Biochemist: The target is a bacterial DUF4240 domain-containing protein: MDEATFWYLLAQAIELTEEKLEQKQVAEFQDLELANLKKLLSKLGEDELVGFQEIVDYLMDQAYTWPLWGAGYLIRGGLSDDEFTYFRAGLIMRGKEVYEGALSEPDSLADVPEILPCEDFLYLACETYEERSGDGAIYERYRETINLEPAGEPFDEDDETHLRETYPRLWDLYSQE

The starting minibinder is: MKFDLSEEDLKQLYVLMLVVMAQNDEGDFDELSESTKKKILEFLEKHGMTFEEMYEVYEEYSK

Structure prediction before any mutation:
């Protein structure tokens, strides 16, 4: 599977979900989007499921950046290492344009409904593969990014002046309750 | 190729047929949701093909 086909699959899962729900219904939308995506994945061959998981891993690694972590910190009211892993999964589920926009300018997440963590997305292809084959071998292909450093400059979560200056739009939306 | 399908059109066709197969194991057009029928009909009209021809392209692409 290539990245263009991956994003077409995500786009179809989103469009199917939009037939029933609005994106501002963030938790319900994400749950139904996962269910729709699982149905599409169930029709893929084993090699394509492996390819899907490889693209997930690649996109997760590309999103492992300090600037994005700071944005997620503001959106979620704190974001540990594990929570940032699941936040990045939730970001990928918003589709190509939102994902790429957030990587280039994380403050752009002010333009979309709150990004929710989505651990289940990370295992979706692996679980589908196991259900079809009866074999868990694909789980050996999934790797966390724990042995890589985030790209970019670290932030101080206690430096409110820096956070406000770097993410003015997200600061206005999430820090002022 | 019988149809003027770009590489991007083939990927779109492939994904649309995955939606079809997810809604109906036999791939019957009449049993699809109205929104899915609309997407399929728009693709068919754009490329001058029948649903049977679209399904045949899908099977070949999926090998």
């Amino acid at each position: 599977m290539d990245e263009a086909t991956f994003w077409y699959l995500l786009a179809q899962a989103i469009e199917l979900t939009e037939e029933k729900l609005e994106q501002k219904q963030v938790a319900e939308f994400q749950d139904l989007e996962l269910a729709n995506l699982k149905k599409l994945l169930s029709k893929l061959g084993e090699d394509e499921l492996v390819g899907f998981q490889e693209i997930v891993d690649y996109l997760m690694d590309q999103a492992y950046t300090w600037p994005l972590w700071g944005a997620g910190y503001l959106i979620r009211g704190g974001l540990s290492d594990d929570e940032f892993t699941y936040f990045r999964a939730g970001l990928i589920m918003r589709g190509k344009e939102v994902y790429e926009g957030a990587l280039s300018e994380p403050d752009s997440l002010a333009d979309v409904p709150e990004i929710l963590p989505c651990e289940d997305f990370l295992y979706l292809a692996c679980e589908t593969y196991e259900e079809r084959s009866g074999d868990g071998a694909i789980y050996e292909r999934y790797r966390e990014t724990i042995n890589l450093e985030p790209a970019g400059e670290p932030f101080d979560e206690d430096d409110e002046t820096h956070l406000r200056e770097t993410y003015p739009r997200l600061w206005d939306l999430y820090s002022q309750e | 190729m019988k149809f003027d399908l770009s590489e991007e059109d083939l990927k779109q066709l492939y994904v649309l047929m995955l939606v079809v197969m997810a809604q109906n194991d036999e791939g019957d057009f009449d049993e699809l949701s109205e929104s899915t029928k609309k997407k399929i009909l728009e693709f068919l009209e754009k490329h001058g093909m029948t649903f049977e021809e679209m399904y045949e392209v899908y099977e070949e692409y999926s090998k």

Structural biologist: All structures and binding outcomes here are computed predictions, not measurements.

Biochemist: With Tyr14Leu/Lys39Pro in the starting binder, our first template, is binding tightened or loosened?

Structural biologist: Greatly loosened, by the look of the prediction. In the binder's first helix, Tyr14 rests against target Thr5 and Leu44; in its second, Lys39 hydrogen-bonds to target Gln12 and forms a salt bridge with Glu15. The candidate has no reliable placement. Proline removes that charge and may distort the helix, but either replacement could be responsible.

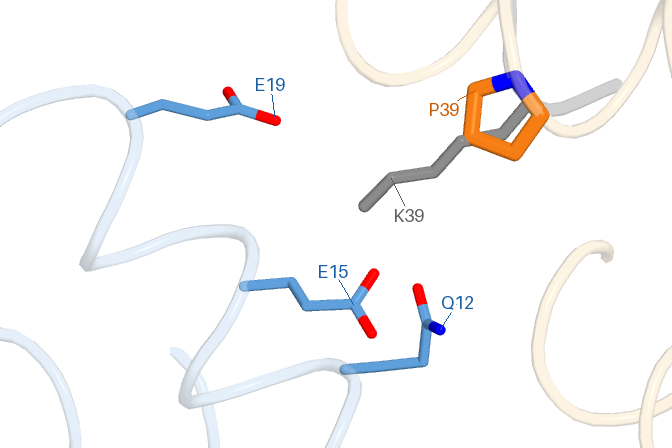
Lys39Pro overlaid on the template's pose, with the old side chain gray, the new orange, and target Gln12, Glu15 and Glu19 blue. In every panel, a dashed line is a polar contact in that particular model; the text follows the consensus of the predictions, so the two can differ.

Biochemist: What's the verdict on Val19Phe/Ala22Met?

Structural biologist: Unfavourable, with much weaker predicted binding. Binder Val19 touches target Gln12 and Leu40, while Ala22 meets target Lys39. Both replacements add bulk to the first helix, so crowding may explain why no convincing complex emerges.

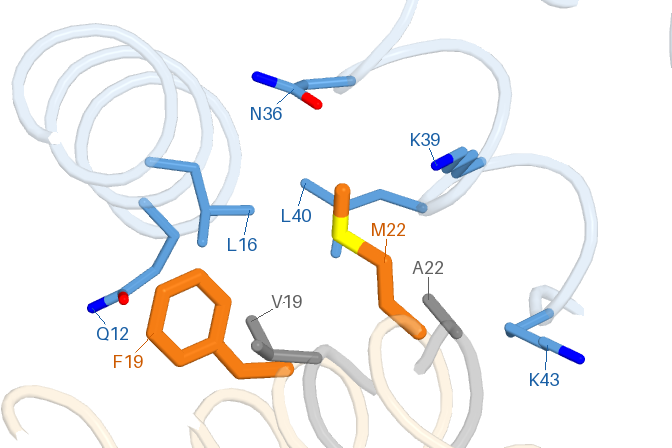
Val19Phe/Ala22Met near target Gln12, Leu16, Lys39 and Leu40.

Biochemist: How does Lys11Arg/Tyr14Trp look for binding?

Structural biologist: Unremarkable, with predicted binding about unchanged, so the template stays. Arginine keeps lysine's salt bridge to target Asp2 and contact with Tyr8, adding Ala4 and a hydrogen bond to Thr5. Tryptophan still covers target Thr5 and Leu44 and reaches Glu48. However, binder Glu7 now approaches target Asp2, and repulsion may offset the gains.

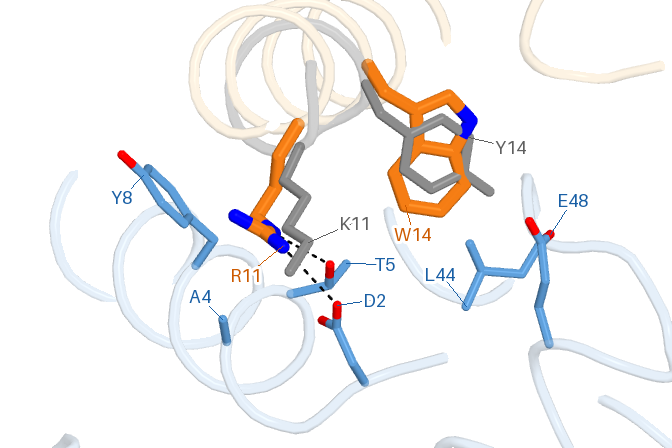
Lys11Arg/Tyr14Trp with target Asp2, Thr5, Tyr8, Leu44 and Glu48.

Biochemist: What outcome is expected for Ser35Tyr/Lys39Phe relative to the template?

Structural biologist: Binding is expected to be impaired. These second-helix aromatics replace a serine that hydrogen-bonds to target Glu19 and a lysine that engages target Gln12 and Glu15. The new arrangement is uncertain, but large rings plausibly suit this polar patch poorly.

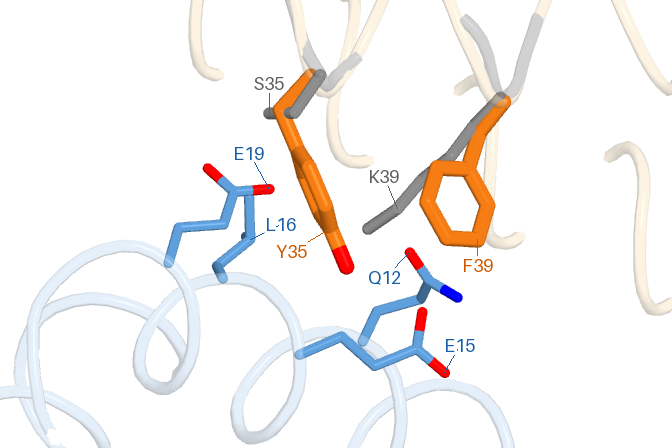
Ser35Tyr/Lys39Phe overlaid on the template's pose, beside target Gln12, Glu15, Leu16 and Glu19.

Biochemist: Is Tyr14Lys/Tyr55Phe likely to hurt the interaction?

Structural biologist: Yes, it's predicted to hurt badly, leaving no dependable pose. Binder Tyr55, in the third helix, has no steady target contact. Suspicion therefore falls on position 14, where a flexible, charged chain replaces the ring against target Thr5 and Leu44.

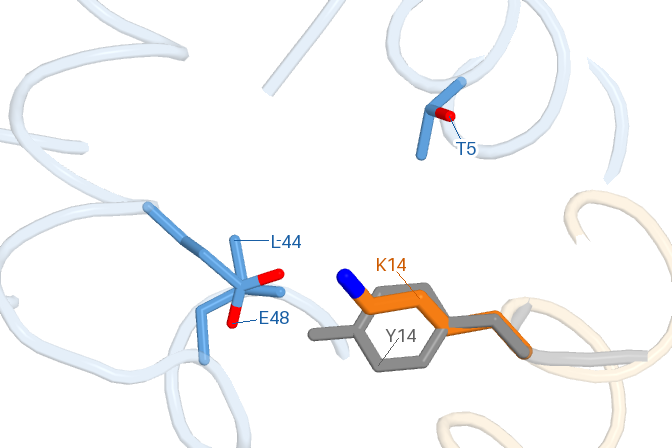
Tyr14Lys overlaid on the template's pose, beside target Thr5, Leu44 and Glu48.

Biochemist: Does Tyr14His/Asp25Gln tighten or loosen binding?

Structural biologist: It loosens in the prediction, and the binder's placement is unclear. Histidine offers target Thr5 and Leu44 a smaller ring, while neutral glutamine cannot keep the salt bridge from the binder's loop residue Asp25 to target Lys43. This pair alone can't separate the effects.

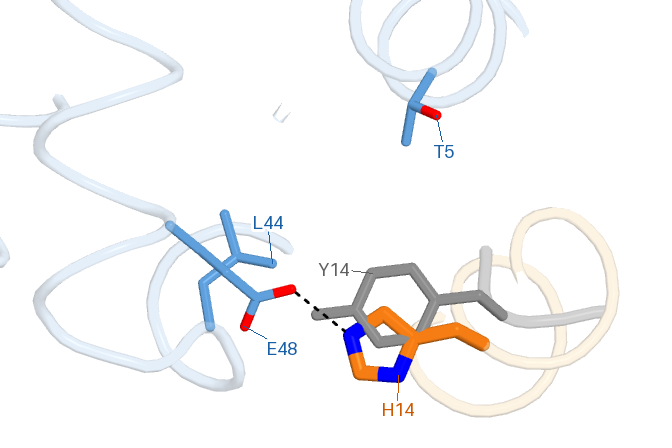
Tyr14His near target Thr5, Leu44 and Glu48.

Biochemist: What's the verdict on Tyr14His alone?

Structural biologist: Unfavourable, with weaker predicted binding and again no trustworthy pose. Histidine thus suffices for a loss, perhaps because it is too small and polar to cover target Thr5 and Leu44 as tyrosine does.

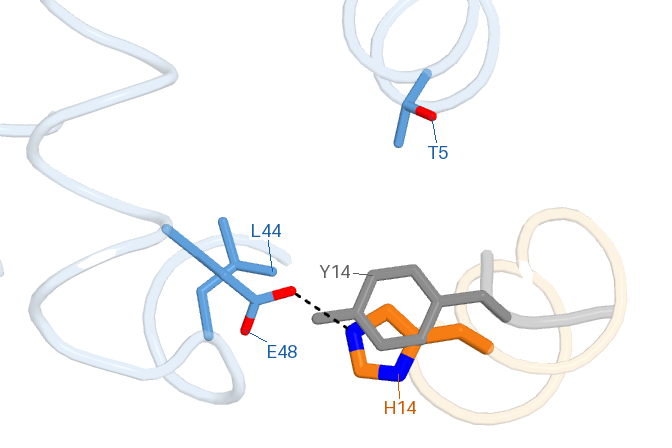
Tyr14His alone, with target Thr5, Leu44 and Glu48.

Biochemist: How does Leu18Phe look?

Structural biologist: Very poor; modelled binding deteriorates sharply. Binder Leu18, in the first helix, nestles against target Lys43 and Leu44. Phenylalanine is also hydrophobic, yet gives no credible complex, suggesting that its broad, rigid ring doesn't fit.

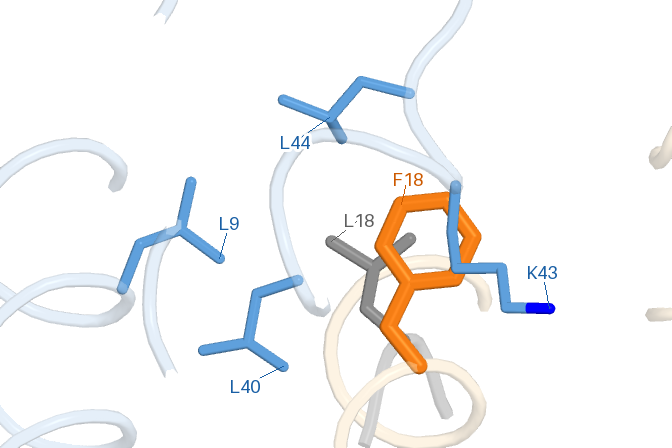
Leu18Phe among target Leu9, Leu40, Lys43 and Leu44.

Biochemist: What's expected of Glu8Met/Tyr14Glu against the template?

Structural biologist: Severely impaired binding is expected, without a settled pose. Methionine gives up the hydrogen bond from binder Glu8, early in the first helix, to target Tyr8. Glutamate at 14 would put negative charge near hydrophobic Leu44 and acidic Glu48 on the target, a plausible mismatch.

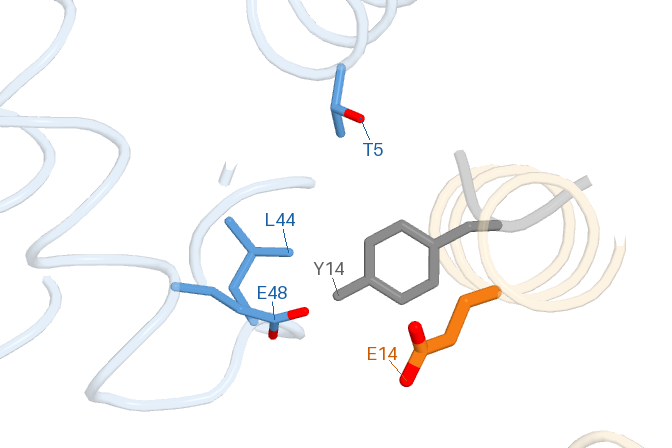
Tyr14Glu beside target Thr5, Leu44 and Glu48.

Biochemist: Is Lys11Gln/Val19Ala likely to hurt?

Structural biologist: No, it's predicted to help, and this becomes the template. Glutamine trades the salt bridge with target Asp2 for a hydrogen bond and stays against Tyr8. Alanine keeps target Gln12 but releases Leu40, which binder Ala22 now touches. Binder Ser33 gains a hydrogen bond to target Glu19, although binder Glu7 nears the like-charged target Asp2. Less bulk at 19 may let the helices settle better, but neither replacement is isolated.

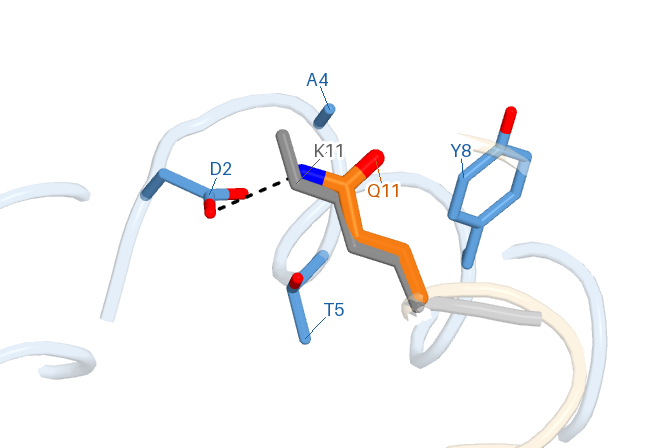
Lys11Gln with target Asp2, Ala4, Thr5 and Tyr8.

Biochemist: With Leu18Ile/Lys37Arg, is binding tightened or loosened?

Structural biologist: Tightened, going by the prediction, and both carry forward. Isoleucine retains target Lys43 and Leu44 and adds Leu40. Binder position 37, in the second helix, makes no lasting target contact either way, so a better hydrophobic fit at 18 is the likelier explanation.

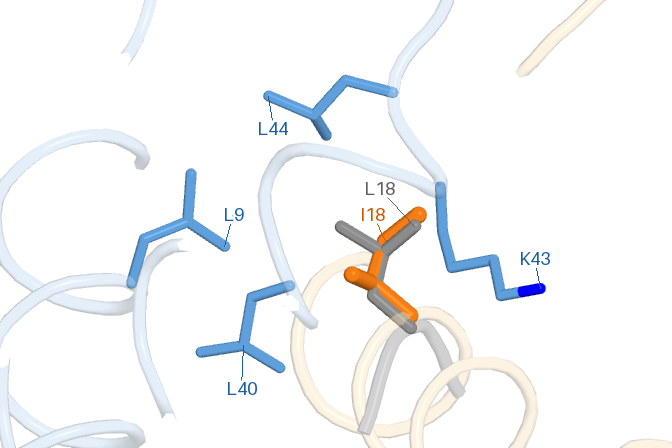
Leu18Ile among target Leu9, Leu40, Lys43 and Leu44.

Biochemist: What's the verdict on Tyr14Lys by itself?

Structural biologist: Unfavourable, with far weaker computed binding and no reliable placement. This time the loss belongs to lysine alone, supporting the idea that target Thr5 and Leu44 prefer a broad, uncharged ring.

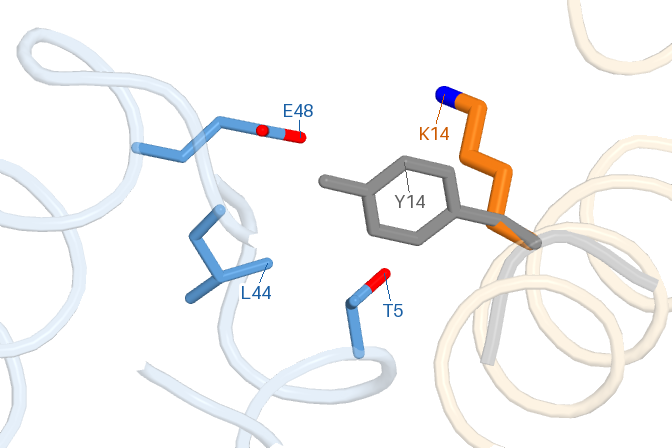
Tyr14Lys near target Thr5, Leu44 and Glu48.

Biochemist: How does Val15Trp/Ile18Val look?

Structural biologist: Very poor; predicted binding falls steeply, and the pose is unresolved. Binder Val15 tucks among target Tyr8, Leu9 and Gln12, where tryptophan probably lacks room. Shortening binder Ile18 may also reduce packing against target Leu40, Lys43 and Leu44.

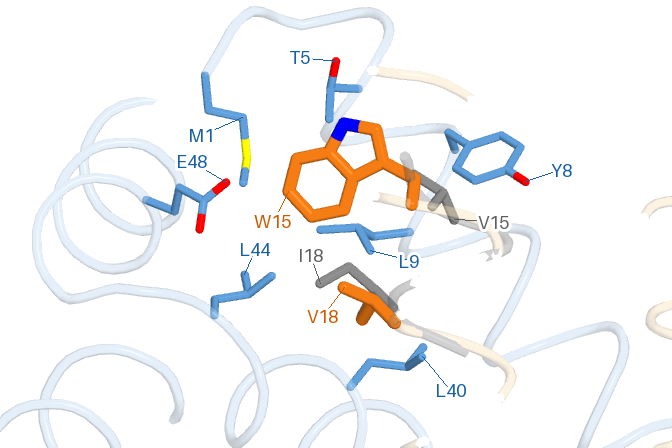
Val15Trp/Ile18Val with target Tyr8, Leu9, Leu40 and Leu44.

Biochemist: How should Gln12Trp/Met21Glu compare with the template?

Structural biologist: Binding is predicted to be impaired. Along the binder's first helix, position 12 still touches target Tyr8 and position 21 still touches target Lys43, though the glutamate forms no salt bridge. These contacts don't explain the decline.

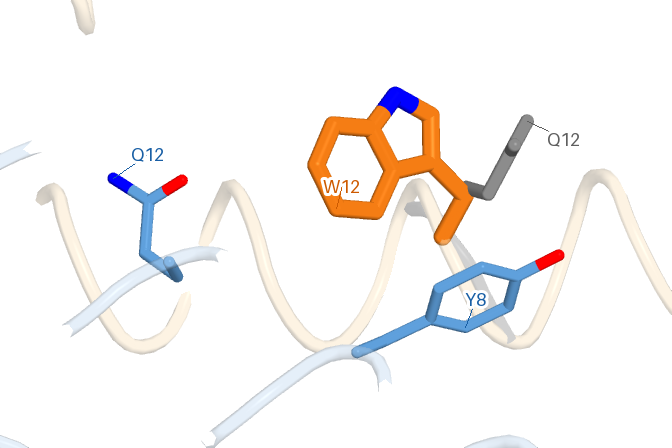
Binder Gln12Trp beside target Tyr8 and Gln12.

Biochemist: Would Ser35Val/Tyr55Trp hurt the interaction?

Structural biologist: No, it's expected to help, and both join the template. Valine loses serine's side-chain hydrogen bond to target Glu19 but keeps the backbone one, and its packing extends to target Glu15 and Leu16. Binder Glu34 gains a backbone hydrogen bond to target Glu19 as Ser33 lets go, and binder Thr36 hydrogen-bonds to target Gln12. Position 55 remains off the interface, so better seating of the second helix seems the likelier cause.

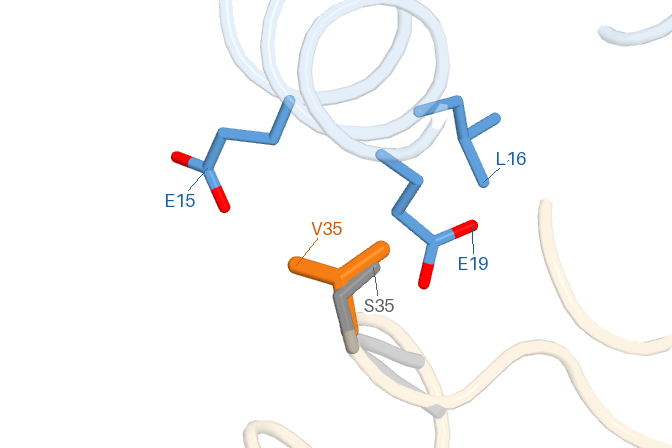
Ser35Val with target Glu15, Leu16 and Glu19.

Biochemist: Does Gln23Glu tighten or loosen binding?

Structural biologist: It tightens in the prediction, so the template takes it. In the first helix, glutamine only grazes target Leu16, and glutamate merely brushes target Gln12 and Leu16. Binder Val35 even loses its contact with target Leu16, so the contacts leave this gain unexplained.

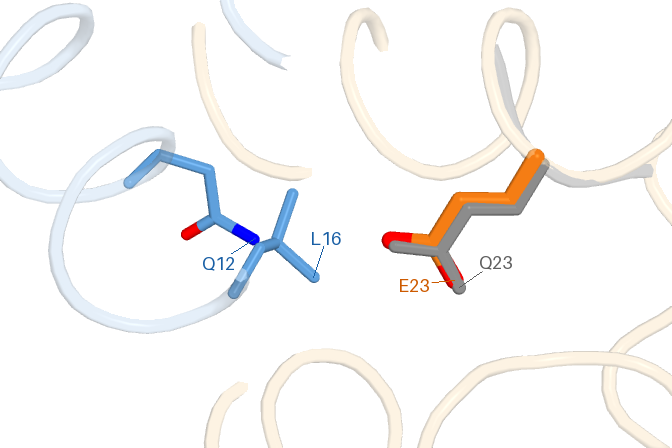
Gln23Glu near target Gln12 and Leu16.

Biochemist: What's the verdict on Glu23Asp/Lys39Arg?

Structural biologist: Unfavourable, with weaker modelled binding. The shorter aspartate loses even that glancing contact. Arginine preserves the hydrogen bond to target Gln12 and salt bridge to Glu15, and also lies against the latter. Keeping both charges evidently isn't enough, though the contacts reveal no clear cause.

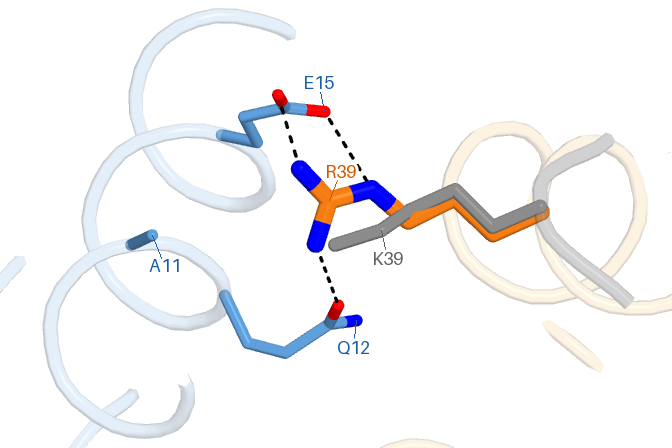
Binder Lys39Arg with target Ala11, Gln12 and Glu15.

Biochemist: How does Glu8Asp/Leu44Gln look?

Structural biologist: Unremarkable, with predicted binding essentially unchanged, and neither is kept. Aspartate maintains glutamate's hydrogen bond and packing with target Tyr8. The binder's own position 44, in the second helix, has no consistent target contact before or after.

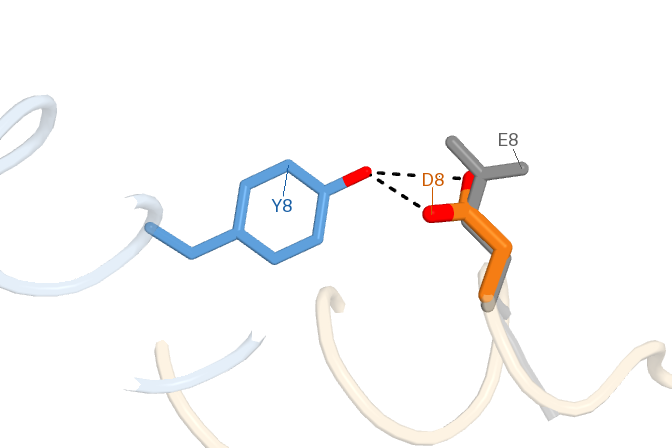
Glu8Asp beside target Tyr8.

Biochemist: What's expected of Gln11Met/Ile18Thr?

Structural biologist: Predicted binding is heavily impaired relative to the template. Methionine touches target Ala4, Thr5 and Tyr8 but loses the hydrogen bond to Asp2. The smaller, more polar threonine keeps target Leu40 while losing Lys43 and Leu44. Either loss could matter, and a new hydrogen bond from binder Tyr14 to target Glu48 doesn't compensate.

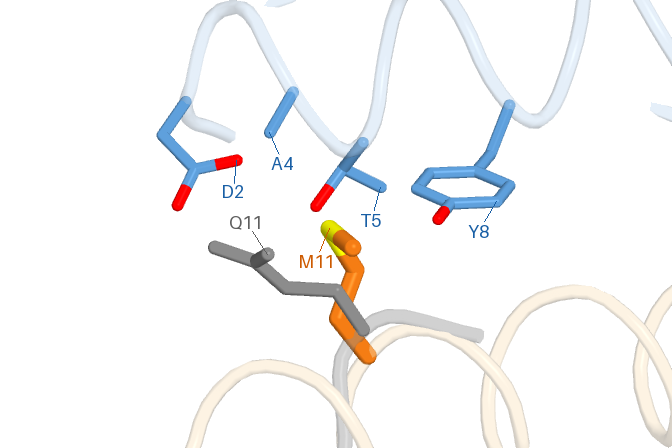
Gln11Met with target Asp2, Ala4, Thr5 and Tyr8.

Biochemist: Which candidate is best overall?

Structural biologist: The one carrying Lys11Gln/Leu18Ile/Val19Ala/Gln23Glu/Ser35Val/Lys37Arg/Tyr55Trp, with a confidently modelled interface and far better predicted binding than the start: MKFDLSEEDLQQLYVLMIAVMAENDEGDFDELSEVTRKKILEFLEKHGMTFEEMWEVYEEYSK

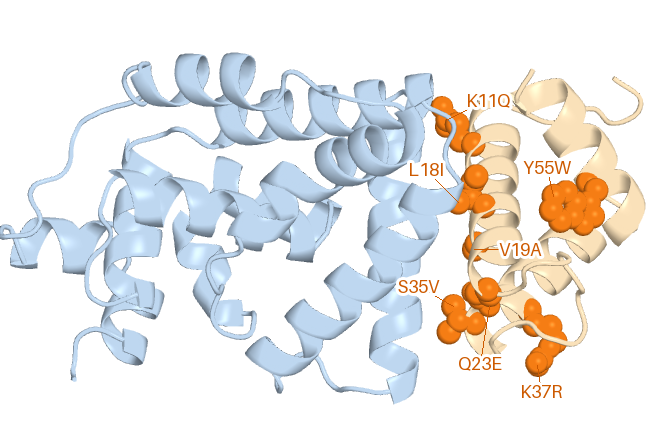
The final complex, with the target pale blue, the binder pale orange, and side chains differing from the start as orange spheres.

Biochemist: So what does this target want from a binder?

Structural biologist: The predictions favour a closely fitted hydrophobic face on the first helix. That means a large aromatic at 14 against target Thr5 and Leu44, compact valine at 15 against target Tyr8 and Leu9, and isoleucine at 18 against target Leu40, Lys43 and Leu44. Alanines at 19 and 22 and methionine at 21 complete that face.

Around it, they favour hydrogen-bonding side chains at 8 and 12 for target Tyr8 and at 11 for target Asp2, plus glutamate at 23 for unclear reasons. On the second helix, Val35, Thr36 and Lys39 engage target Gln12, Glu15 and Glu19.

They argue against histidine or charge at 14 and phenylalanine at 18. With less certainty, because the replacements come paired, they also discourage bulk at 15, 19 and 22, smaller residues at 18, and proline or aromatics where the second helix meets the target.